Biochemist: The target is a Rap1a immunity protein domain-containing protein from Pseudomonadota, possibly just one domain of it.

Its sequence is: MLLIISLLGFSIASHAGWTTSKIDKILFYESGNLIYIYPVGGVNNPPSCHGTNGDYISYRMSRPMAKEYLSALMAAMFAKKTVTFRTEGDCIDQSVSDTLKYFTVNAE

The starting minibinder, of 86 residues, is: MKRLSQEQVLKIAEIALDNGLNAEVSYDPEEDRTNIFISNDPDPKLAKEYVYLSVNPEKASIYISDSKKAEKVAKEVKEVIKDVLQ

Where does it sit?

Structural biologist: Its first strand pairs with the target strand at Ile26 and Phe28, while its first helix covers target Phe28, Leu70 and Met74. All structures and outcomes here are computed, not measured, and real binding may differ.

Biochemist: What does Leu17→Arg + Ser26→Tyr + Tyr27→Glu do to the binder?

Structural biologist: Predicted affinity falls sharply. Leu17 lay against target Phe28 and Glu30, Ser26 against Lys25, and Tyr27 against Phe78 and Lys80. Charges may suit those aromatic neighbours poorly, but the new pose is unreliable.

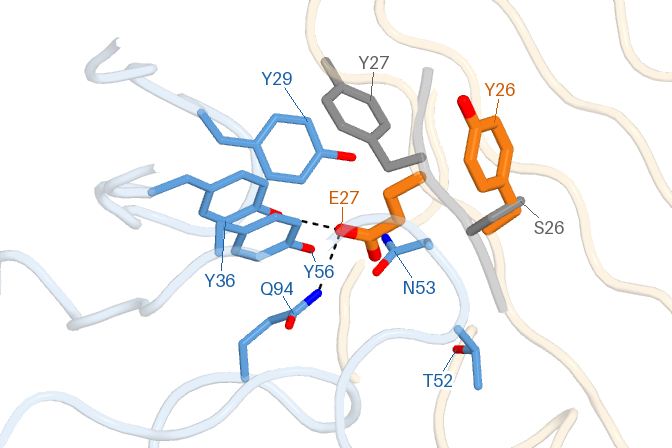
Tyr27→Glu and Ser26→Tyr, with the old binder overlaid on the new pose, old side chains gray, new ones orange, and target residues including Tyr29, Tyr36 and Tyr56 blue. The close-ups each come from a single predicted structure, whose polar contacts are dashed; some don't hold up in repeat predictions, and the text doesn't count them.

Biochemist: And Leu17→Phe + Val25→Asn?

Structural biologist: Predicted affinity is far lower, and the binder cannot be placed with confidence. Val25 rested on target Phe28 and Met77, a greasy patch that probably disfavors a polar amide, though the bulkier Phe17 could also matter.

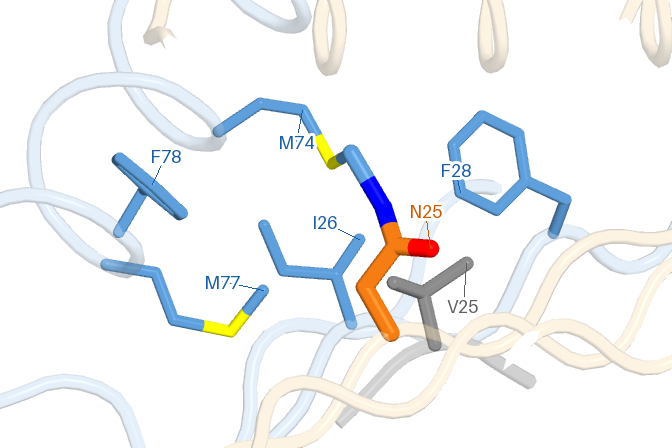
Val25→Asn with target Ile26, Phe28 and Met77.

Biochemist: What about Arg3→Lys + Leu21→Ile + Ala23→Met?

Structural biologist: Predicted affinity falls steeply. Binder positions 3 and 21 hardly reach the target. Met23 keeps alanine's backbone hydrogen bond to target Phe28, but binder Leu10 and Val25 lose that ring, which suggests crowding.

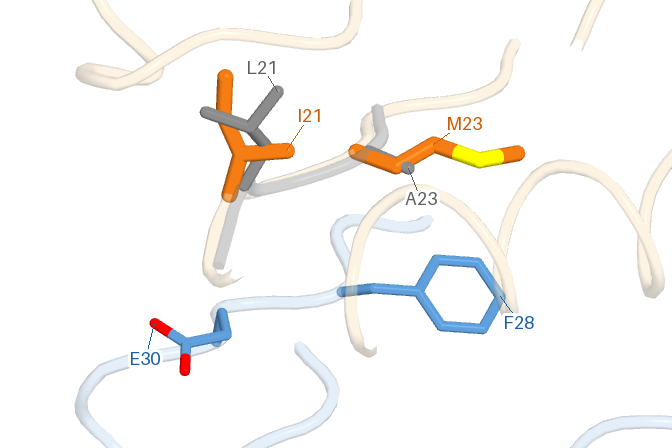
Ala23→Met and Leu21→Ile with target Phe28 and Glu30.

Biochemist: Gly20→Ala?

Structural biologist: Predicted affinity is about the same. Either loop residue only grazes target Glu30. The starting design remains the parent sequence, the best so far, against which replacements are judged.

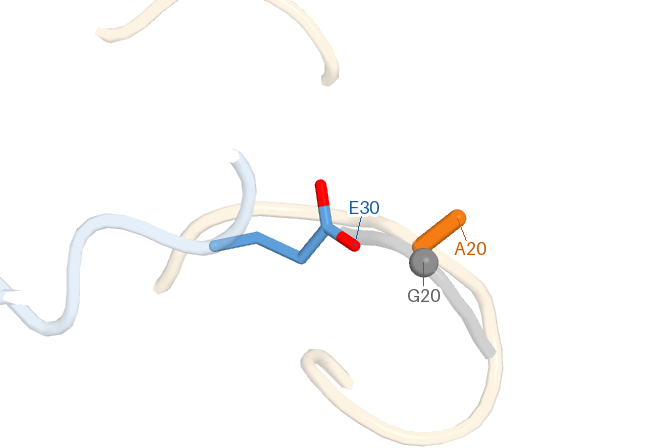
Gly20→Ala with target Glu30.

Biochemist: How does Gly20→Tyr + Asn22→Leu + Glu24→Asp fare?

Structural biologist: This design has much lower predicted affinity and no dependable pose. Leucine cannot reproduce Asn22's hydrogen bond to the target's Glu30 backbone, and the shorter aspartate might miss Glu24's salt bridge to target Lys25.

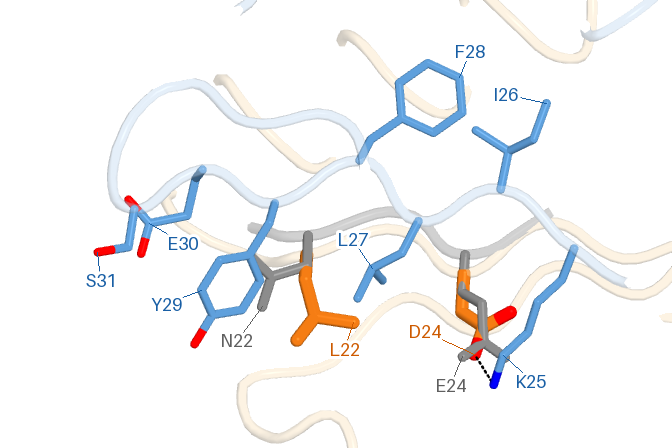
Asn22→Leu and Glu24→Asp with target Lys25, Tyr29 and Glu30.

Biochemist: And Asn22→Arg + Ser26→Ala?

Structural biologist: Predicted affinity falls a long way. Arg22 lies along target Leu27 and Tyr29 without the hydrogen bond to Glu30, and Ala26 only brushes target Lys25, where serine packed. Either loss could contribute.

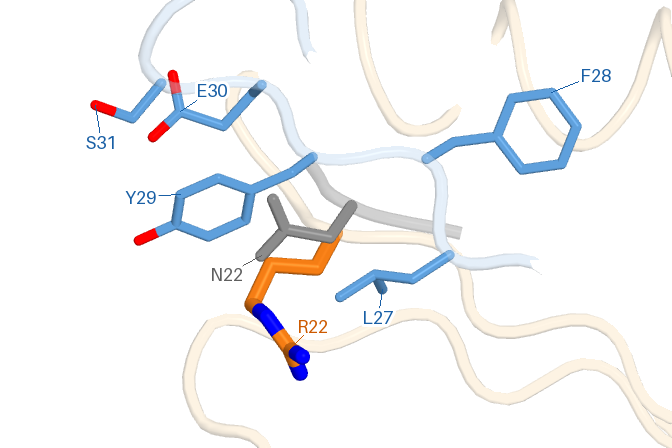
Asn22→Arg with target Leu27, Tyr29 and Glu30.

Biochemist: What happens with Glu24→Leu + Val25→Met?

Structural biologist: Predicted affinity is much lower. Leu24 still touches target Lys25 and Leu27 but gives up the salt bridge. Met25 keeps the strand pairing yet loses target Met77. This design cannot separate the two effects.

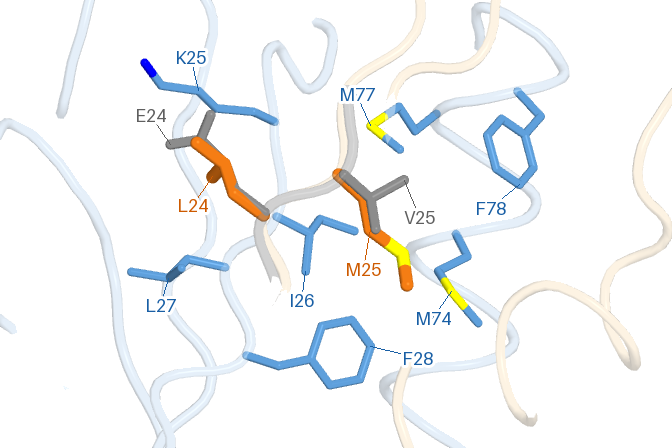
Glu24→Leu and Val25→Met with target Lys25, Leu27, Phe28 and Met77.

Biochemist: Leu17→Ala + Asn22→Thr?

Structural biologist: There is a large fall in predicted affinity. Ala17 meets target Ser31 instead of Phe28 and Glu30, while Thr22 retains target Tyr29 but drops the hydrogen bond. Both may be too short for their former partners.

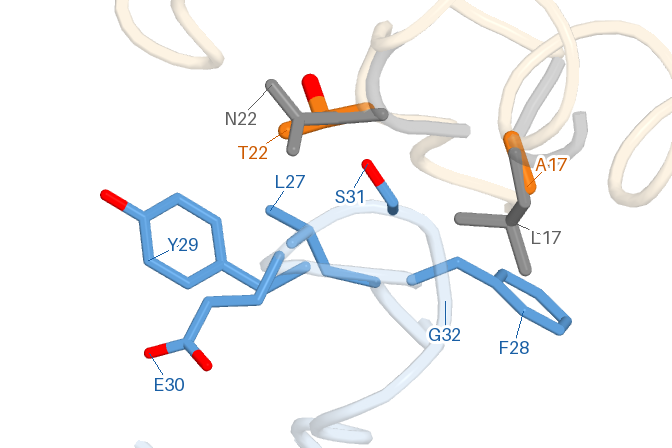
Leu17→Ala and Asn22→Thr with target Phe28, Tyr29, Glu30 and Ser31.

Biochemist: What about Gln6→Ile + Tyr27→Phe?

Structural biologist: Predicted affinity rises, and this becomes the parent sequence. Ile6 trades glutamine's hydrogen bonds with target Ser71 for packing that extends from Met74 to Ala75 and Phe78. Phe27 keeps target Phe78 but leaves Lys80. Nonpolar side chains plausibly suit this hydrophobic helix face, though neither replacement is assessed alone.

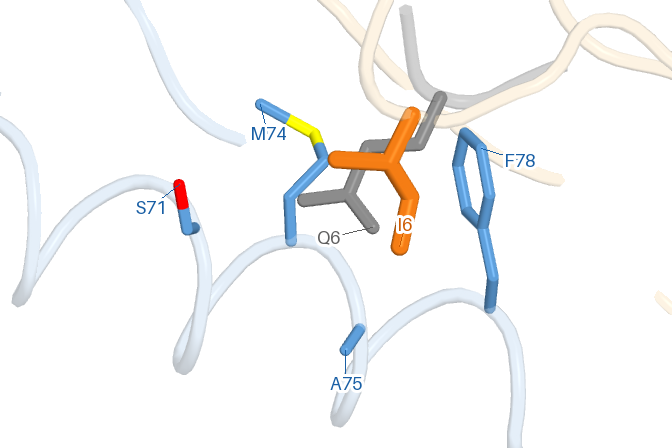
Gln6→Ile with target Ser71, Met74, Ala75 and Phe78.

Biochemist: And Leu10→Met + Glu14→Asp + Thr34→Val?

Structural biologist: Predicted affinity is higher, so all three join the parent sequence. Met10 settles against target Leu70, which leucine was by now only skimming. Asp14 forms a salt bridge with target Lys67, whereas glutamate had no steady partner. Val34 meets target Phe78 as threonine did, minus the hydroxyl. Any of these could help.

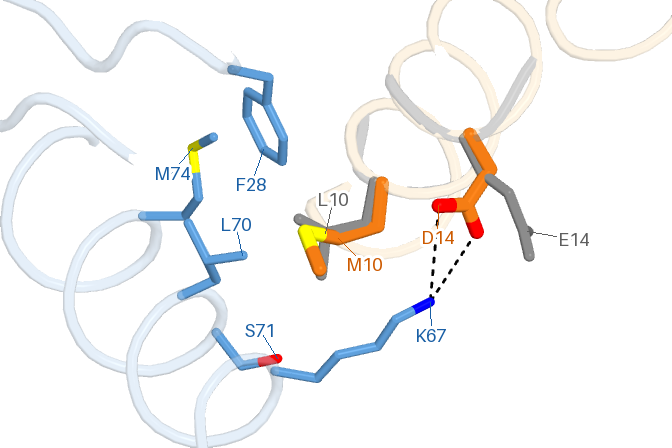
Leu10→Met and Glu14→Asp with target Lys67 and Leu70.

Biochemist: What does Glu24→Leu do alone?

Structural biologist: Predicted affinity rises, and the replacement is kept. Leu24 loses the salt bridge but stays against target Lys25 and Leu27, whose hydrocarbon portions probably suit it. Elsewhere, binder Asp32 gains a salt bridge to target Lys80, and Ile6 reaches target Ser71. This points to Val25→Met as the problem in the earlier pair, although the parent sequence differed.

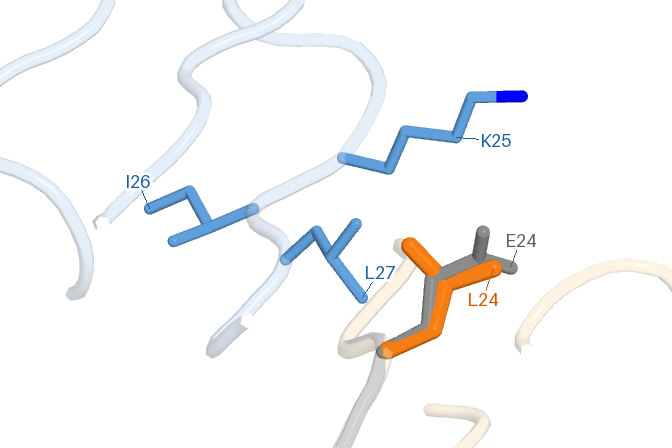
Glu24→Leu with target Lys25, Ile26 and Leu27.

Biochemist: Val9→Leu + Ala13→Met?

Structural biologist: Predicted affinity falls sharply. Binder position 9 still touches target Met74 and Phe78, and position 13 still touches Phe28, so the contacts don't explain it. Perhaps there is little room under the helix.

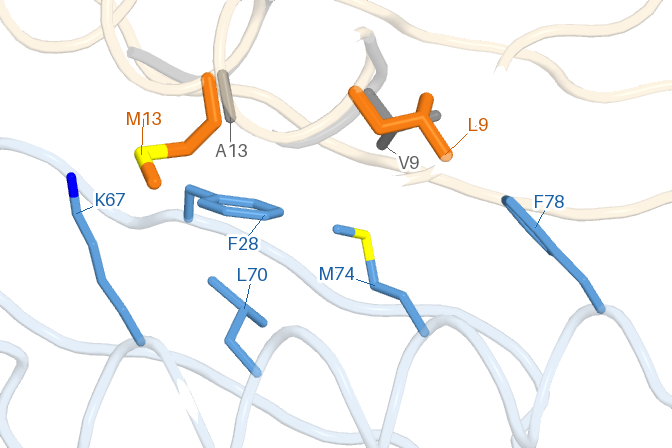
Val9→Leu and Ala13→Met with target Phe28, Met74 and Phe78.

Biochemist: How about Asn22→Trp?

Structural biologist: Predicted affinity is far lower. The ring spreads over target Leu27, Tyr29 and Glu30, but the hydrogen bond disappears, as does binder Asp14's salt bridge. Arginine and threonine also lacked that hydrogen bond, suggesting that packing cannot substitute for it.

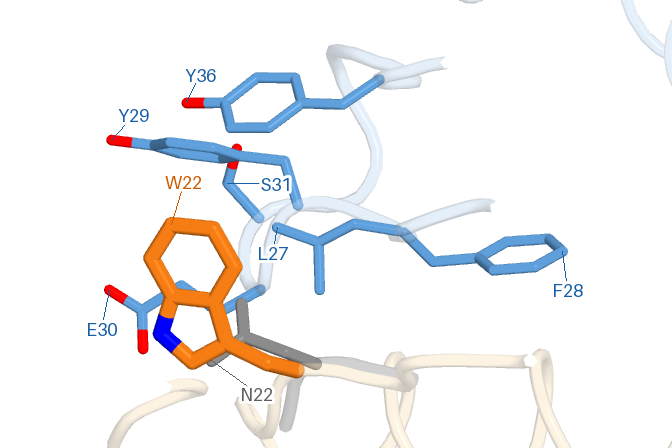
Asn22→Trp with target Leu27, Tyr29 and Glu30.

Biochemist: And Ala23→Arg?

Structural biologist: Predicted affinity falls steeply, leaving the binder's placement uncertain. Alanine both paired with and nestled against target Phe28, where a long, charged side chain probably cannot fit. The methionine design is also consistent with a size limit.

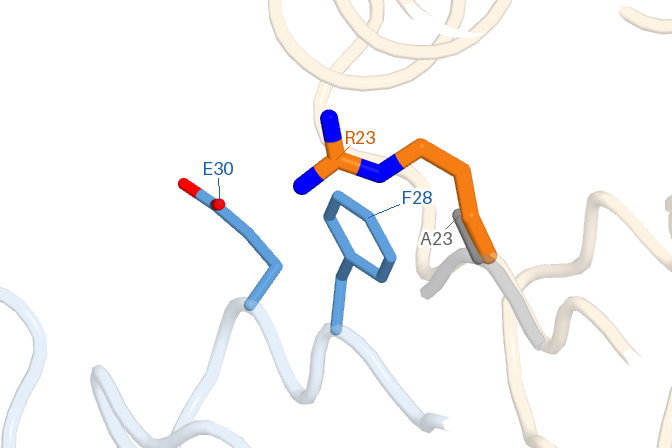
Ala23→Arg with target Phe28 and Glu30.

Biochemist: Ser26→Gln?

Structural biologist: Predicted affinity is essentially unchanged, and the parent sequence stays. Glutamine leans on target Lys25, which serine now scarcely reaches, while binder Ile6 loses target Ser71.

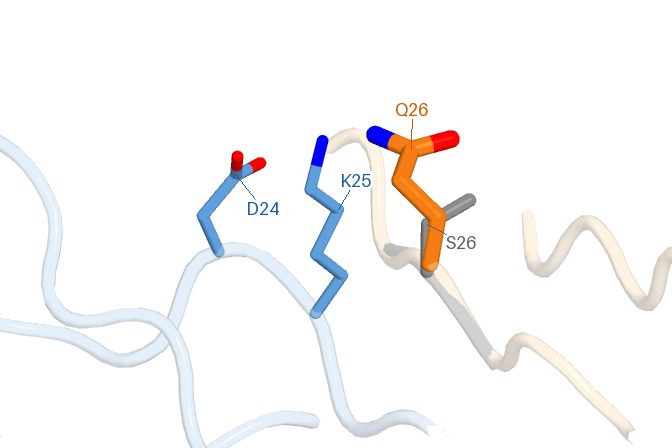
Ser26→Gln with target Asp24 and Lys25.

Biochemist: What about Leu21→Met + Leu24→Phe + Val25→Ala?

Structural biologist: This design's predicted affinity is much lower. Met21 remains peripheral, and Phe24 adds target Tyr38. Ala25 keeps its backbone bond but loses valine's contacts with target Phe28 and Phe78. An underfilled patch is plausible, though the replacements come together.

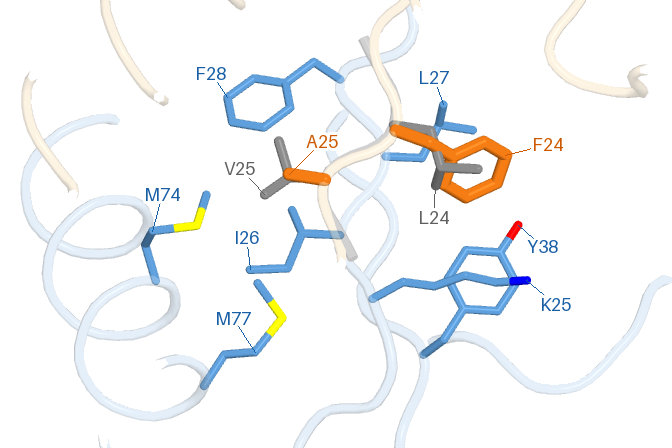
Leu24→Phe and Val25→Ala with target Leu27, Phe28, Tyr38 and Met74.

Biochemist: Which design is best overall?

Structural biologist: The one carrying Gln6→Ile + Leu10→Met + Glu14→Asp + Glu24→Leu + Tyr27→Phe + Thr34→Val. Its predicted affinity is far higher than the starting design's, and its interface is confidently modelled.

Its sequence is: MKRLSIEQVMKIADIALDNGLNALVSFDPEEDRVNIFISNDPDPKLAKEYVYLSVNPEKASIYISDSKKAEKVAKEVKEVIKDVLQ

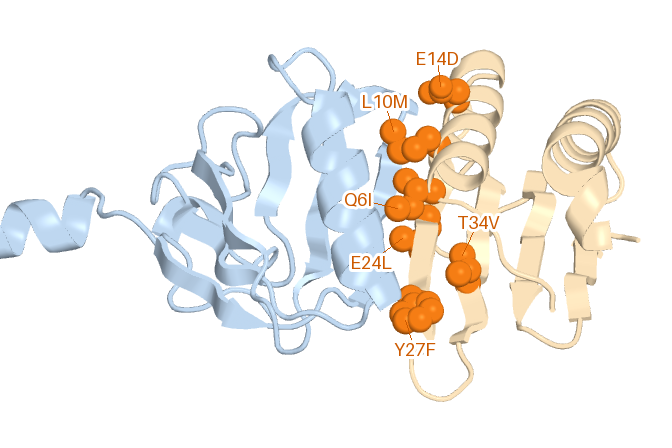
The whole final complex, with the target pale blue, the binder pale orange, and side chains that differ from the start as orange spheres.

Biochemist: So what does this target want from a binder?

Structural biologist: The predictions favor a strand whose backbone, at binder positions 23, 25 and 27, pairs with target Phe28, Ile26 and Asp24. Single replacements support asparagine at 22 for its hydrogen bond, a small alanine at 23, and leucine over glutamate at 24.

They also favor nonpolar cover for target Phe28, Leu70, Met74 and Phe78, supplied by binder Ile6, Val9, Met10, Ala13, Leu17, Val25, Phe27 and Val34, although that evidence comes from combined replacements. Alongside, binder Asp14 and Asp32 pair with target Lys67 and Lys80.

The predictions argue against losing Asn22's hydrogen bond or putting a long side chain at 23. Less certainly, they disfavor enlarging 9 and 13 together, replacing Leu17, or making Val25 smaller, larger or polar.